Side-chain substitutions in an antibody Fv against a DRTGG domain

The target is a DRTGG domain-containing protein from Erysipelotrichaceae: MKLKQLLQLIDGTALTPYDENQEFNYVFASDLMSDVLALVQKDSDQTVLVTGLCNAQSLRTADMLDIGTVLYVRDKHVSDEDLQLAESMGLTLLATRCTMYETCGLLYGHGLKPVEKA

The starting binder is an antibody Fv: VH: EVQLVESGGGLVQPGGSLRLSCAASGFTISDYRTHWVRQAPGKGLEWVAYISSSGTIIDYADSVKGRFTISADTSKNTAYLQMNSLRAEDTAVYYCSRDKLTDLGIRSMDYWGQGTLVTVSS VL: DIQMTQSPSSLSASVGDRVTITCRASQAIYKNLAWYQQKPGKAPKLLIYAADYLESGVPSRFSGSGSGTDFTLTISSLQPEDFATYYCQSLYLTFTFGQGTKVEIK

Structure prediction before any mutation:
Amino acid sequence: MKLKQLLQLIDGTALTPYDENQEFNYVFASDLMSDVLALVQKDSDQTVLVTGLCNAQSLRTADMLDIGTVLYVRDKHVSDEDLQLAESMGLTLLATRCTMYETCGLLYGHGLKPVEKA
Amino acid sequence: EVQLVESGGGLVQPGGSLRLSCAASGFTISDYRTHWVRQAPGKGLEWVAYISSSGTIIDYADSVKGRFTISADTSKNTAYLQMNSLRAEDTAVYYCSRDKLTDLGIRSMDYWGQGTLVTVSS
Amino acid sequence: DIQMTQSPSSLSASVGDRVTITCRASQAIYKNLAWYQQKPGKAPKLLIYAADYLESGVPSRFSGSGSGTDFTLTISSLQPEDFATYYCQSLYLTFTFGQGTKVEIK
């Protein structure tokens, strides 16, 4: 799924520059960054991290795992400081008004897969 | 030529109902989000509602929640705003507008209709 | 929700003047901002999208700038057809308009 298609599907917007042709095959959705660290072990460059945890912790977790794209759910607003941090890390940030369940349902129903277990 | 034409405005008493139509031509409404925006006489623009291109994601301004319903009929290439329990403060020109996702991942409301006047008065 | 504050509420200017209108968002919206021109009895017309991209068919004397919370619309040399009301709008998941800035003949 291309990034532009993903944004259209979840009715979202970009919060950073992005490559509209970036492709994804996997989603990992969690508000608990310890689970992200434990369970996203490969293909992180093809994975979207979906989270309601809108702060530097989710950005640092994504950066540590080379997850290039973070999608914030539930109409979260990213602080200017965190936008600058994301830019320095080369992260793509997206936002949607959809809840976690709606977002996951839309993404799963249109062919994005859960991350593979290690 | 991209065009949006609103209709259905008029004079109505408080507590009454009206249905506005937004007829689209030159594009397919199911490829875009559709918004309603209103402007009370001598006042600024106020966003009212939108419906997603698929028709499955909808939201309303708090001032109209529970009273207004946005919908779309792709076979007629037309969006609708059903307005119930109308109040004097709903008096405005109502515009429809389409919204596209740009290549930047940012939305743009690039085309607007001419507007239709709704007057809610005893 | 995001509040959008325009400044000034009105201004008087002469043809040929450089005009600057500002818009401040209550929270950071990145570049999710649009500018519109509206003349009396007419629908709004999109001028600028994504804070600084000129809509097709809009004269190059219009420009936008900003990211985050502080945004500016500039008209480099005001023309007779530019006397209108200008609105900013956030498109950061909600669709709040600024209160408008009326540009009048001096």

All structures and outcomes here come from computation, and no affinity has been measured. Residues are numbered sequentially along each chain. The prefixes H: and L: mark the binder's heavy and light chains, and residues without a prefix belong to the target.

The site consists largely of loops, running through D11 to E20, D75 to V78, and R97 and C98. Beside them lie a helix bearing K4, L7 and Q8 and a strand bearing A95 and T96. In the starting model, H:R33, H:D59 and H:D103 form salt bridges with D11, R97 and K4, respectively. CDR-H3 covers the helix and the loop that follows it, while the light chain reaches from T13 and L15 across to H77 and the strand.

Round 1. H:L101I/H:R107K has an unfavorable predicted effect on complex formation. Leucine at H:101 lies against K4, L7 and Q8, whereas isoleucine, which branches closer to the backbone, gives up K4. Arginine at H:107 hydrogen-bonds to the backbone of L7 and G12, but lysine only grazes D11, G12 and T13. The charge is conserved, so the guanidinium group's shape may be what suits those backbone atoms. Either substitution could cause the loss, and neither is kept.

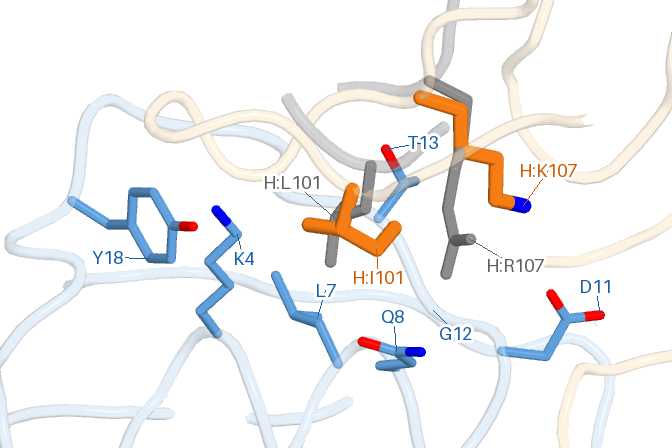
H:L101I/H:R107K near K4, L7, Q8 and G12, with old side chains in gray, new ones in orange and target residues in blue. The close-ups each come from a single predicted structure, whose polar contacts are dashed; the text counts only contacts that most of the models share.

Round 2. In the calculation, L:Q27S/L:L93Y appears neutral for binding. The short serine loses the hydrogen bond and packing that glutamine makes with H77. At L:93, leucine rests on D75, A95 and T96, while tyrosine rests on D75 and H77, and both make a backbone hydrogen bond to R97. The effects may be small or may cancel. The starting design stays in place.

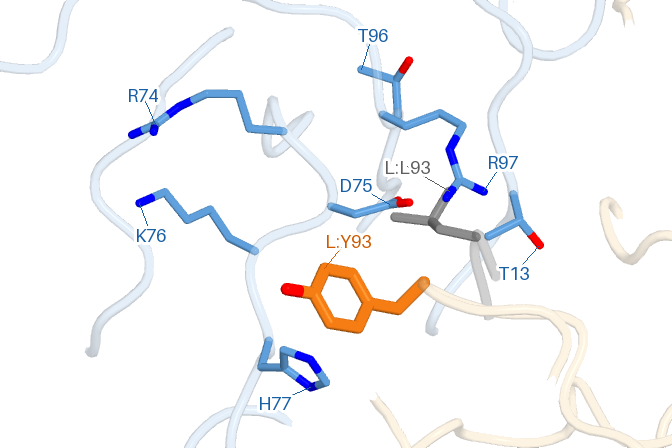
L:L93Y with D75, H77, T96 and R97.

Round 3. Following L:Y30D/L:L93R, the binder is expected to hold the target less tightly. The ring of L:Y30 covers L15, T16 and P17, contacts that the small, charged aspartate does not keep. Arginine at L:93 reaches D75 and bonds to its backbone, but forms no salt bridge and abandons A95, T96 and R97. Trading nonpolar surface for charge plausibly costs packing at both positions. The pair is discarded.

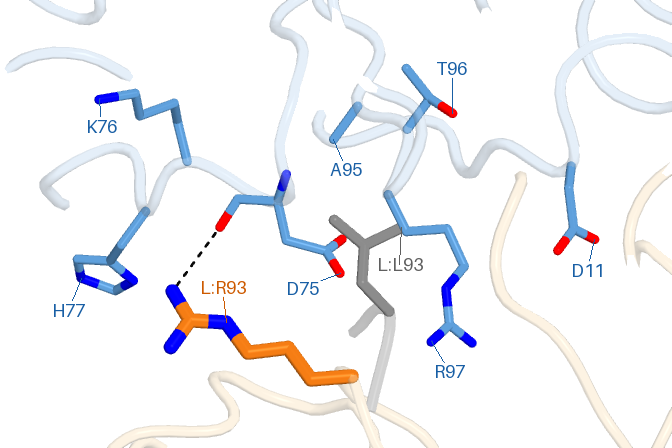
L:L93R with D75, A95, T96 and R97.

Round 4. H:G105R brings a large predicted loss in complex formation. The backbone of this glycine hydrogen-bonds to T13, A14 and Y18, holding CDR-H3 close against the target loop. With arginine, the model finds no reliable arrangement of the complex, so new contacts cannot be described. The likely reason is that such a close approach leaves no room for a long side chain. Glycine stays.

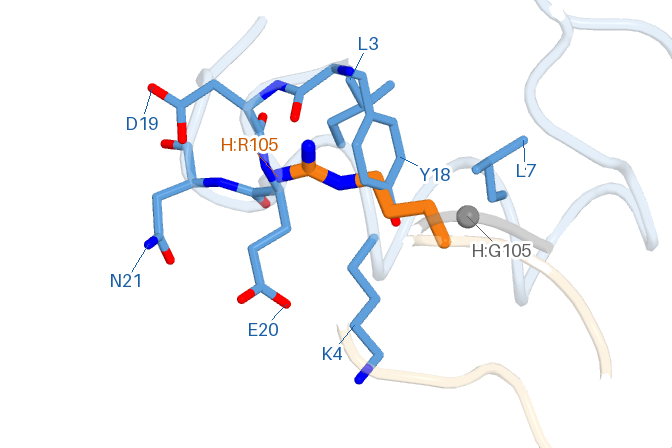
H:G105R, overlaid on the earlier design's pose, with K4, L7, Y18 and E20.

Round 5. According to the model, H:D31Y appears to compromise binding. Aspartate and tyrosine alike make only glancing contact with Q8, so the ring gains nothing at this edge of the site. L:Q27, on the other chain, stops packing against H77, but the contacts offer no clear explanation for the result. The substitution is dropped.

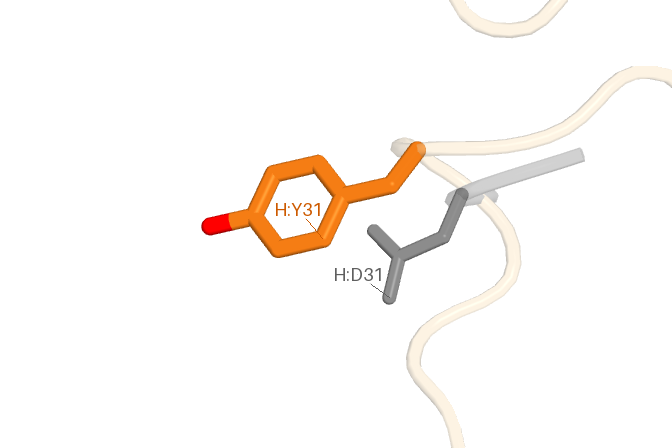
H:D31Y, with no target residue near enough to be drawn.

Round 6. With L:D52S/L:L93Y, the binder is predicted to grip the target more tightly. Neither residue at L:52 makes lasting contact with the target. Tyrosine at L:93 now lies against D75, T96 and R97 and hydrogen-bonds to the backbone of A95 and T96, while keeping the backbone bond to R97. This closer fit to the strand may help. However, the same tyrosine sits differently in the neutral pair of round 2, and an indirect effect of removing the charge at L:52 cannot be excluded. Both substitutions enter the best design so far.

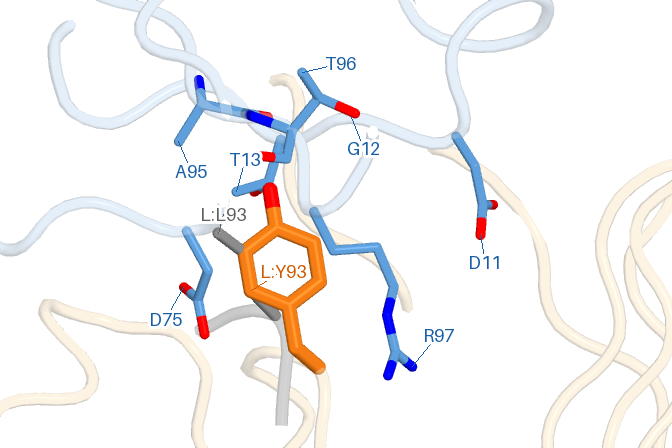
L:L93Y with D75, A95, T96 and R97.

Round 7. For L:Y93F, the computed consequence is a gain in complex formation. Removing the hydroxyl sacrifices the hydrogen bonds to A95 and T96, yet the ring adds G12, T13 and A95 to its packing against D75, T96 and R97. The backbone bond to R97 survives. Because only the hydroxyl differs, the comparison suggests that a snug nonpolar ring is worth more here than those hydrogen bonds, perhaps because a buried hydroxyl must first shed its water. Phenylalanine is carried forward.

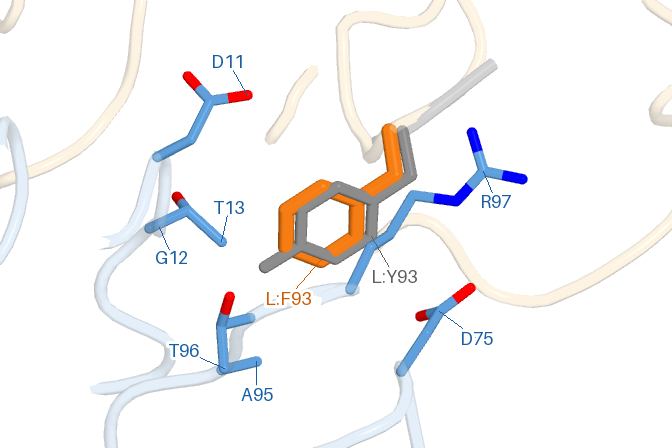
L:Y93F with G12, T13, D75, A95, T96 and R97.

Round 8. In the calculation, L:N32H appears to weaken binding. Histidine keeps the asparagine's hydrogen bond to T13, packs against that residue and adds a bond to the backbone of A14. Meanwhile L:F93 loses its contact with G12 and its backbone bond to R97. The bulkier residue may be improving its own surroundings at the expense of a more valuable fit nearby. Asparagine is retained.

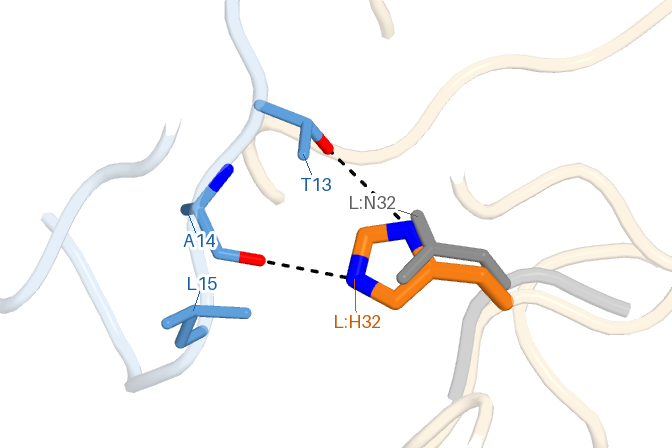
L:N32H with T13, A14 and L15.

Round 9. After H:I106T, the binder is expected to bind less tightly. Both side chains merely brush T13 and A14, and H:Y50 even gains a hydrogen bond to R97, so the contacts do not account for the loss. Isoleucine might support the shape of CDR-H3 between H:G105 and H:R107, but that is conjecture. The best design so far is unchanged.

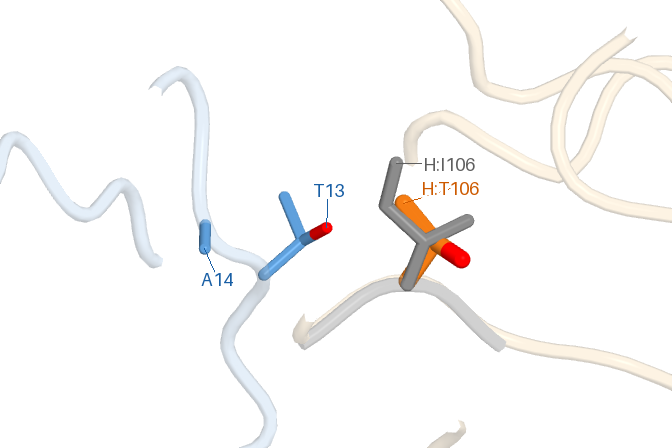
H:I106T with T13 and A14.

Round 10. L:F93E carries a predicted penalty for complex formation. Of the ring's broad packing, only the contact with D75 remains, and the backbone bond to R97 disappears. Glutamate also puts a negative charge next to that of D75. Lost packing and repulsion probably act together, and the new contacts of L:Q27 with H77 and L:Y92 with K76 do not make up for them. Phenylalanine stays.

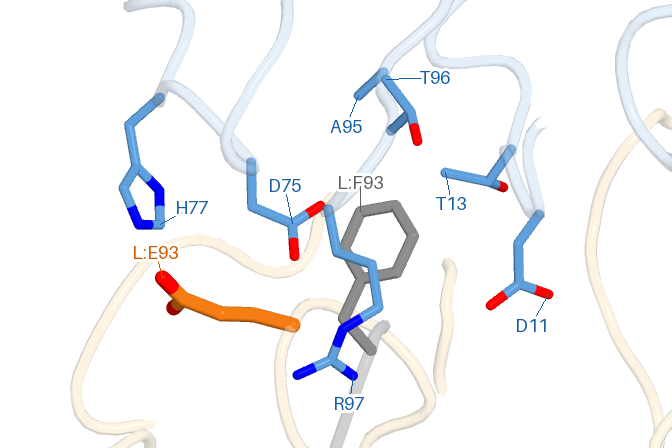
L:F93E with D75, A95, T96 and R97.

Round 11. According to the model, L:Y92M/L:F93R appears to impair binding. In the best design so far, L:Y92 packs against T13 and L15 and hydrogen-bonds to D75, whereas methionine keeps only T13. Arginine at L:93 makes just fleeting contact with D75 and H77. A positive charge might seem a natural partner for D75, but again no salt bridge forms. The pair removes adjacent aromatic rings, whose shares of the loss cannot be separated, and it is set aside.

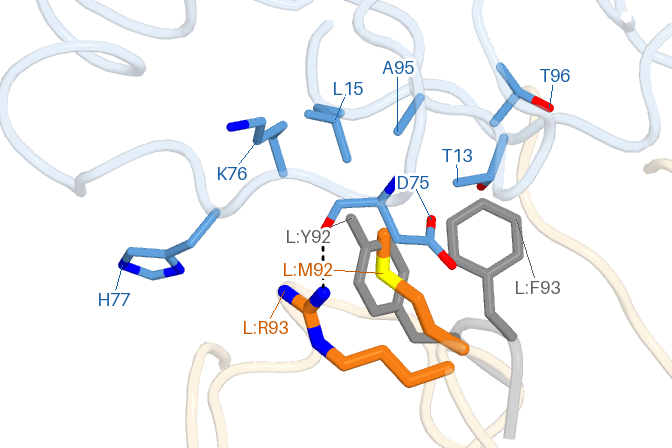
L:Y92M/L:F93R with T13, L15, D75, H77 and A95.

Round 12. Following H:L101N/L:Y30R, the binder is predicted to bind far less tightly. H:L101 covers K4, L7 and Q8, and L:Y30 by now packs against L15 and L83 while hydrogen-bonding to H77 and the backbone of V78. The variant yields no trustworthy model of the complex. Placing polar or charged groups against these leucine-bearing surfaces may undo both anchors, although either substitution could dominate. Neither is kept.

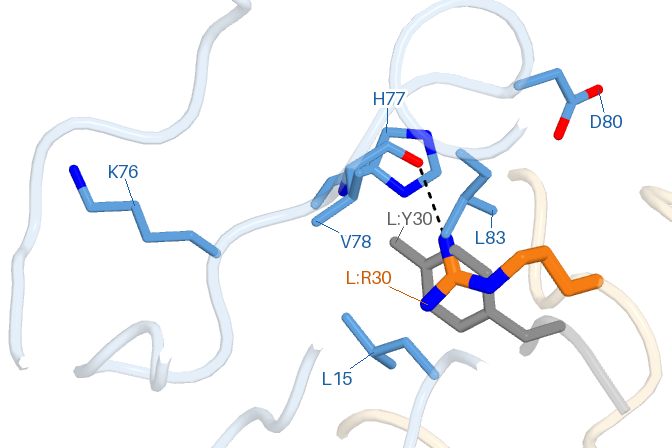
L:Y30R with L15, H77, V78 and L83.

Round 13. H:D31E/H:R107W gives a computed gain in complex formation. Where aspartate at H:31 only skims Q8, glutamate makes a backbone hydrogen bond with it. Tryptophan at H:107 keeps the bond to the backbone of G12 and loses that to L7. Like arginine, and unlike lysine, it offers a hydrogen-bond donor on a flat group, which may suit this spot without any need for charge. New hydrogen bonds also join H:S53 to Q8, H:Y50 to R97 and the backbone of H:L101 to K4, suggesting that the heavy chain seats better overall. Neither substitution is tested alone, and both enter the best design so far.

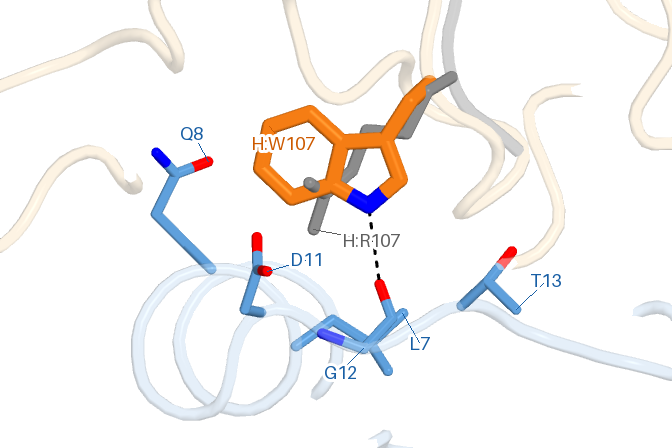
H:R107W with L7, Q8, D11, G12 and T13.

Round 14. In the calculation, H:I57L/L:F93R appears to reduce binding. Leucine at H:57 extends the isoleucine's packing on D11 to the target's I10, C98 and L106. Arginine at L:93, however, retains only D75 from the ring's contacts. The H:S53 bond to Q8 vanishes, as do the H:L101 bond and H:D103 salt bridge to K4. Arginine is the likelier cause, since every pair containing it at L:93 fares worse, but the leucine's own effect remains unknown. Both are dropped.

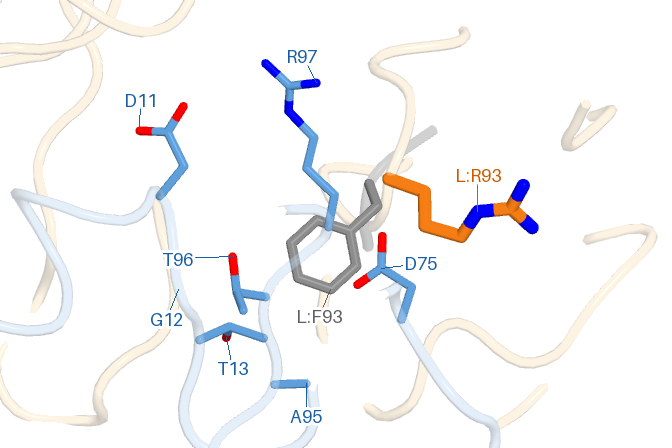
L:F93R with G12, T13, D75, A95, T96 and R97.

The best design overall is that of round 13, which differs from the start by H:D31E/H:R107W/L:D52S/L:L93F. It is predicted to bind far better than the starting Fv, and its interface is modelled with confidence.

Its sequence is: VH: EVQLVESGGGLVQPGGSLRLSCAASGFTISEYRTHWVRQAPGKGLEWVAYISSSGTIIDYADSVKGRFTISADTSKNTAYLQMNSLRAEDTAVYYCSRDKLTDLGIWSMDYWGQGTLVTVSS VL: DIQMTQSPSSLSASVGDRVTITCRASQAIYKNLAWYQQKPGKAPKLLIYAASYLESGVPSRFSGSGSGTDFTLTISSLQPEDFATYYCQSLYFTFTFGQGTKVEIK

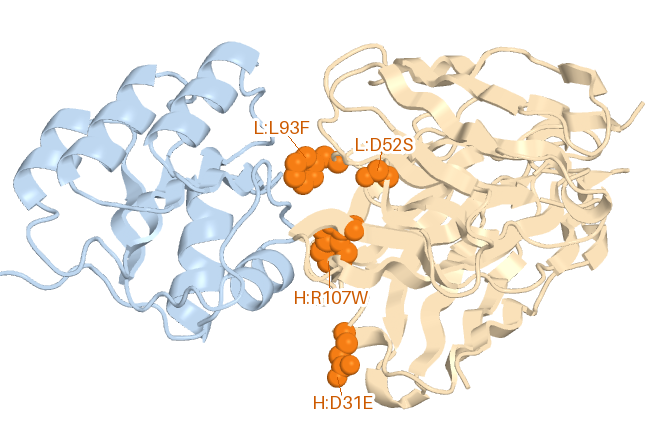
The whole final complex, with the target in pale blue, the binder in pale orange and the side chains that differ from the start as orange spheres.

Against this target, the predictions favor a nonpolar aromatic ring at L:93, where phenylalanine fits among G12, T13, D75 and A95 to R97. They favor glycine at H:105, whose backbone meets the target loop, along with asparagine at L:32 and isoleucine at H:106. Evidence from paired substitutions supports leucine at H:101 against the helix, tyrosines at L:30 and L:92 around L15, and a flat hydrogen-bond donor at H:107 facing G12, with tryptophan there accompanied by glutamate at H:31. The salt bridges from H:R33 to D11, H:D59 to R97 and H:D103 to K4 are present in both the starting and final models, as is the H:Y50 bond to D11, although these binder residues are never varied. The predictions disfavor charge of either sign at L:93, a long side chain at H:105, tyrosine at H:31, and variants that exchange packing on the target's leucines for polar groups.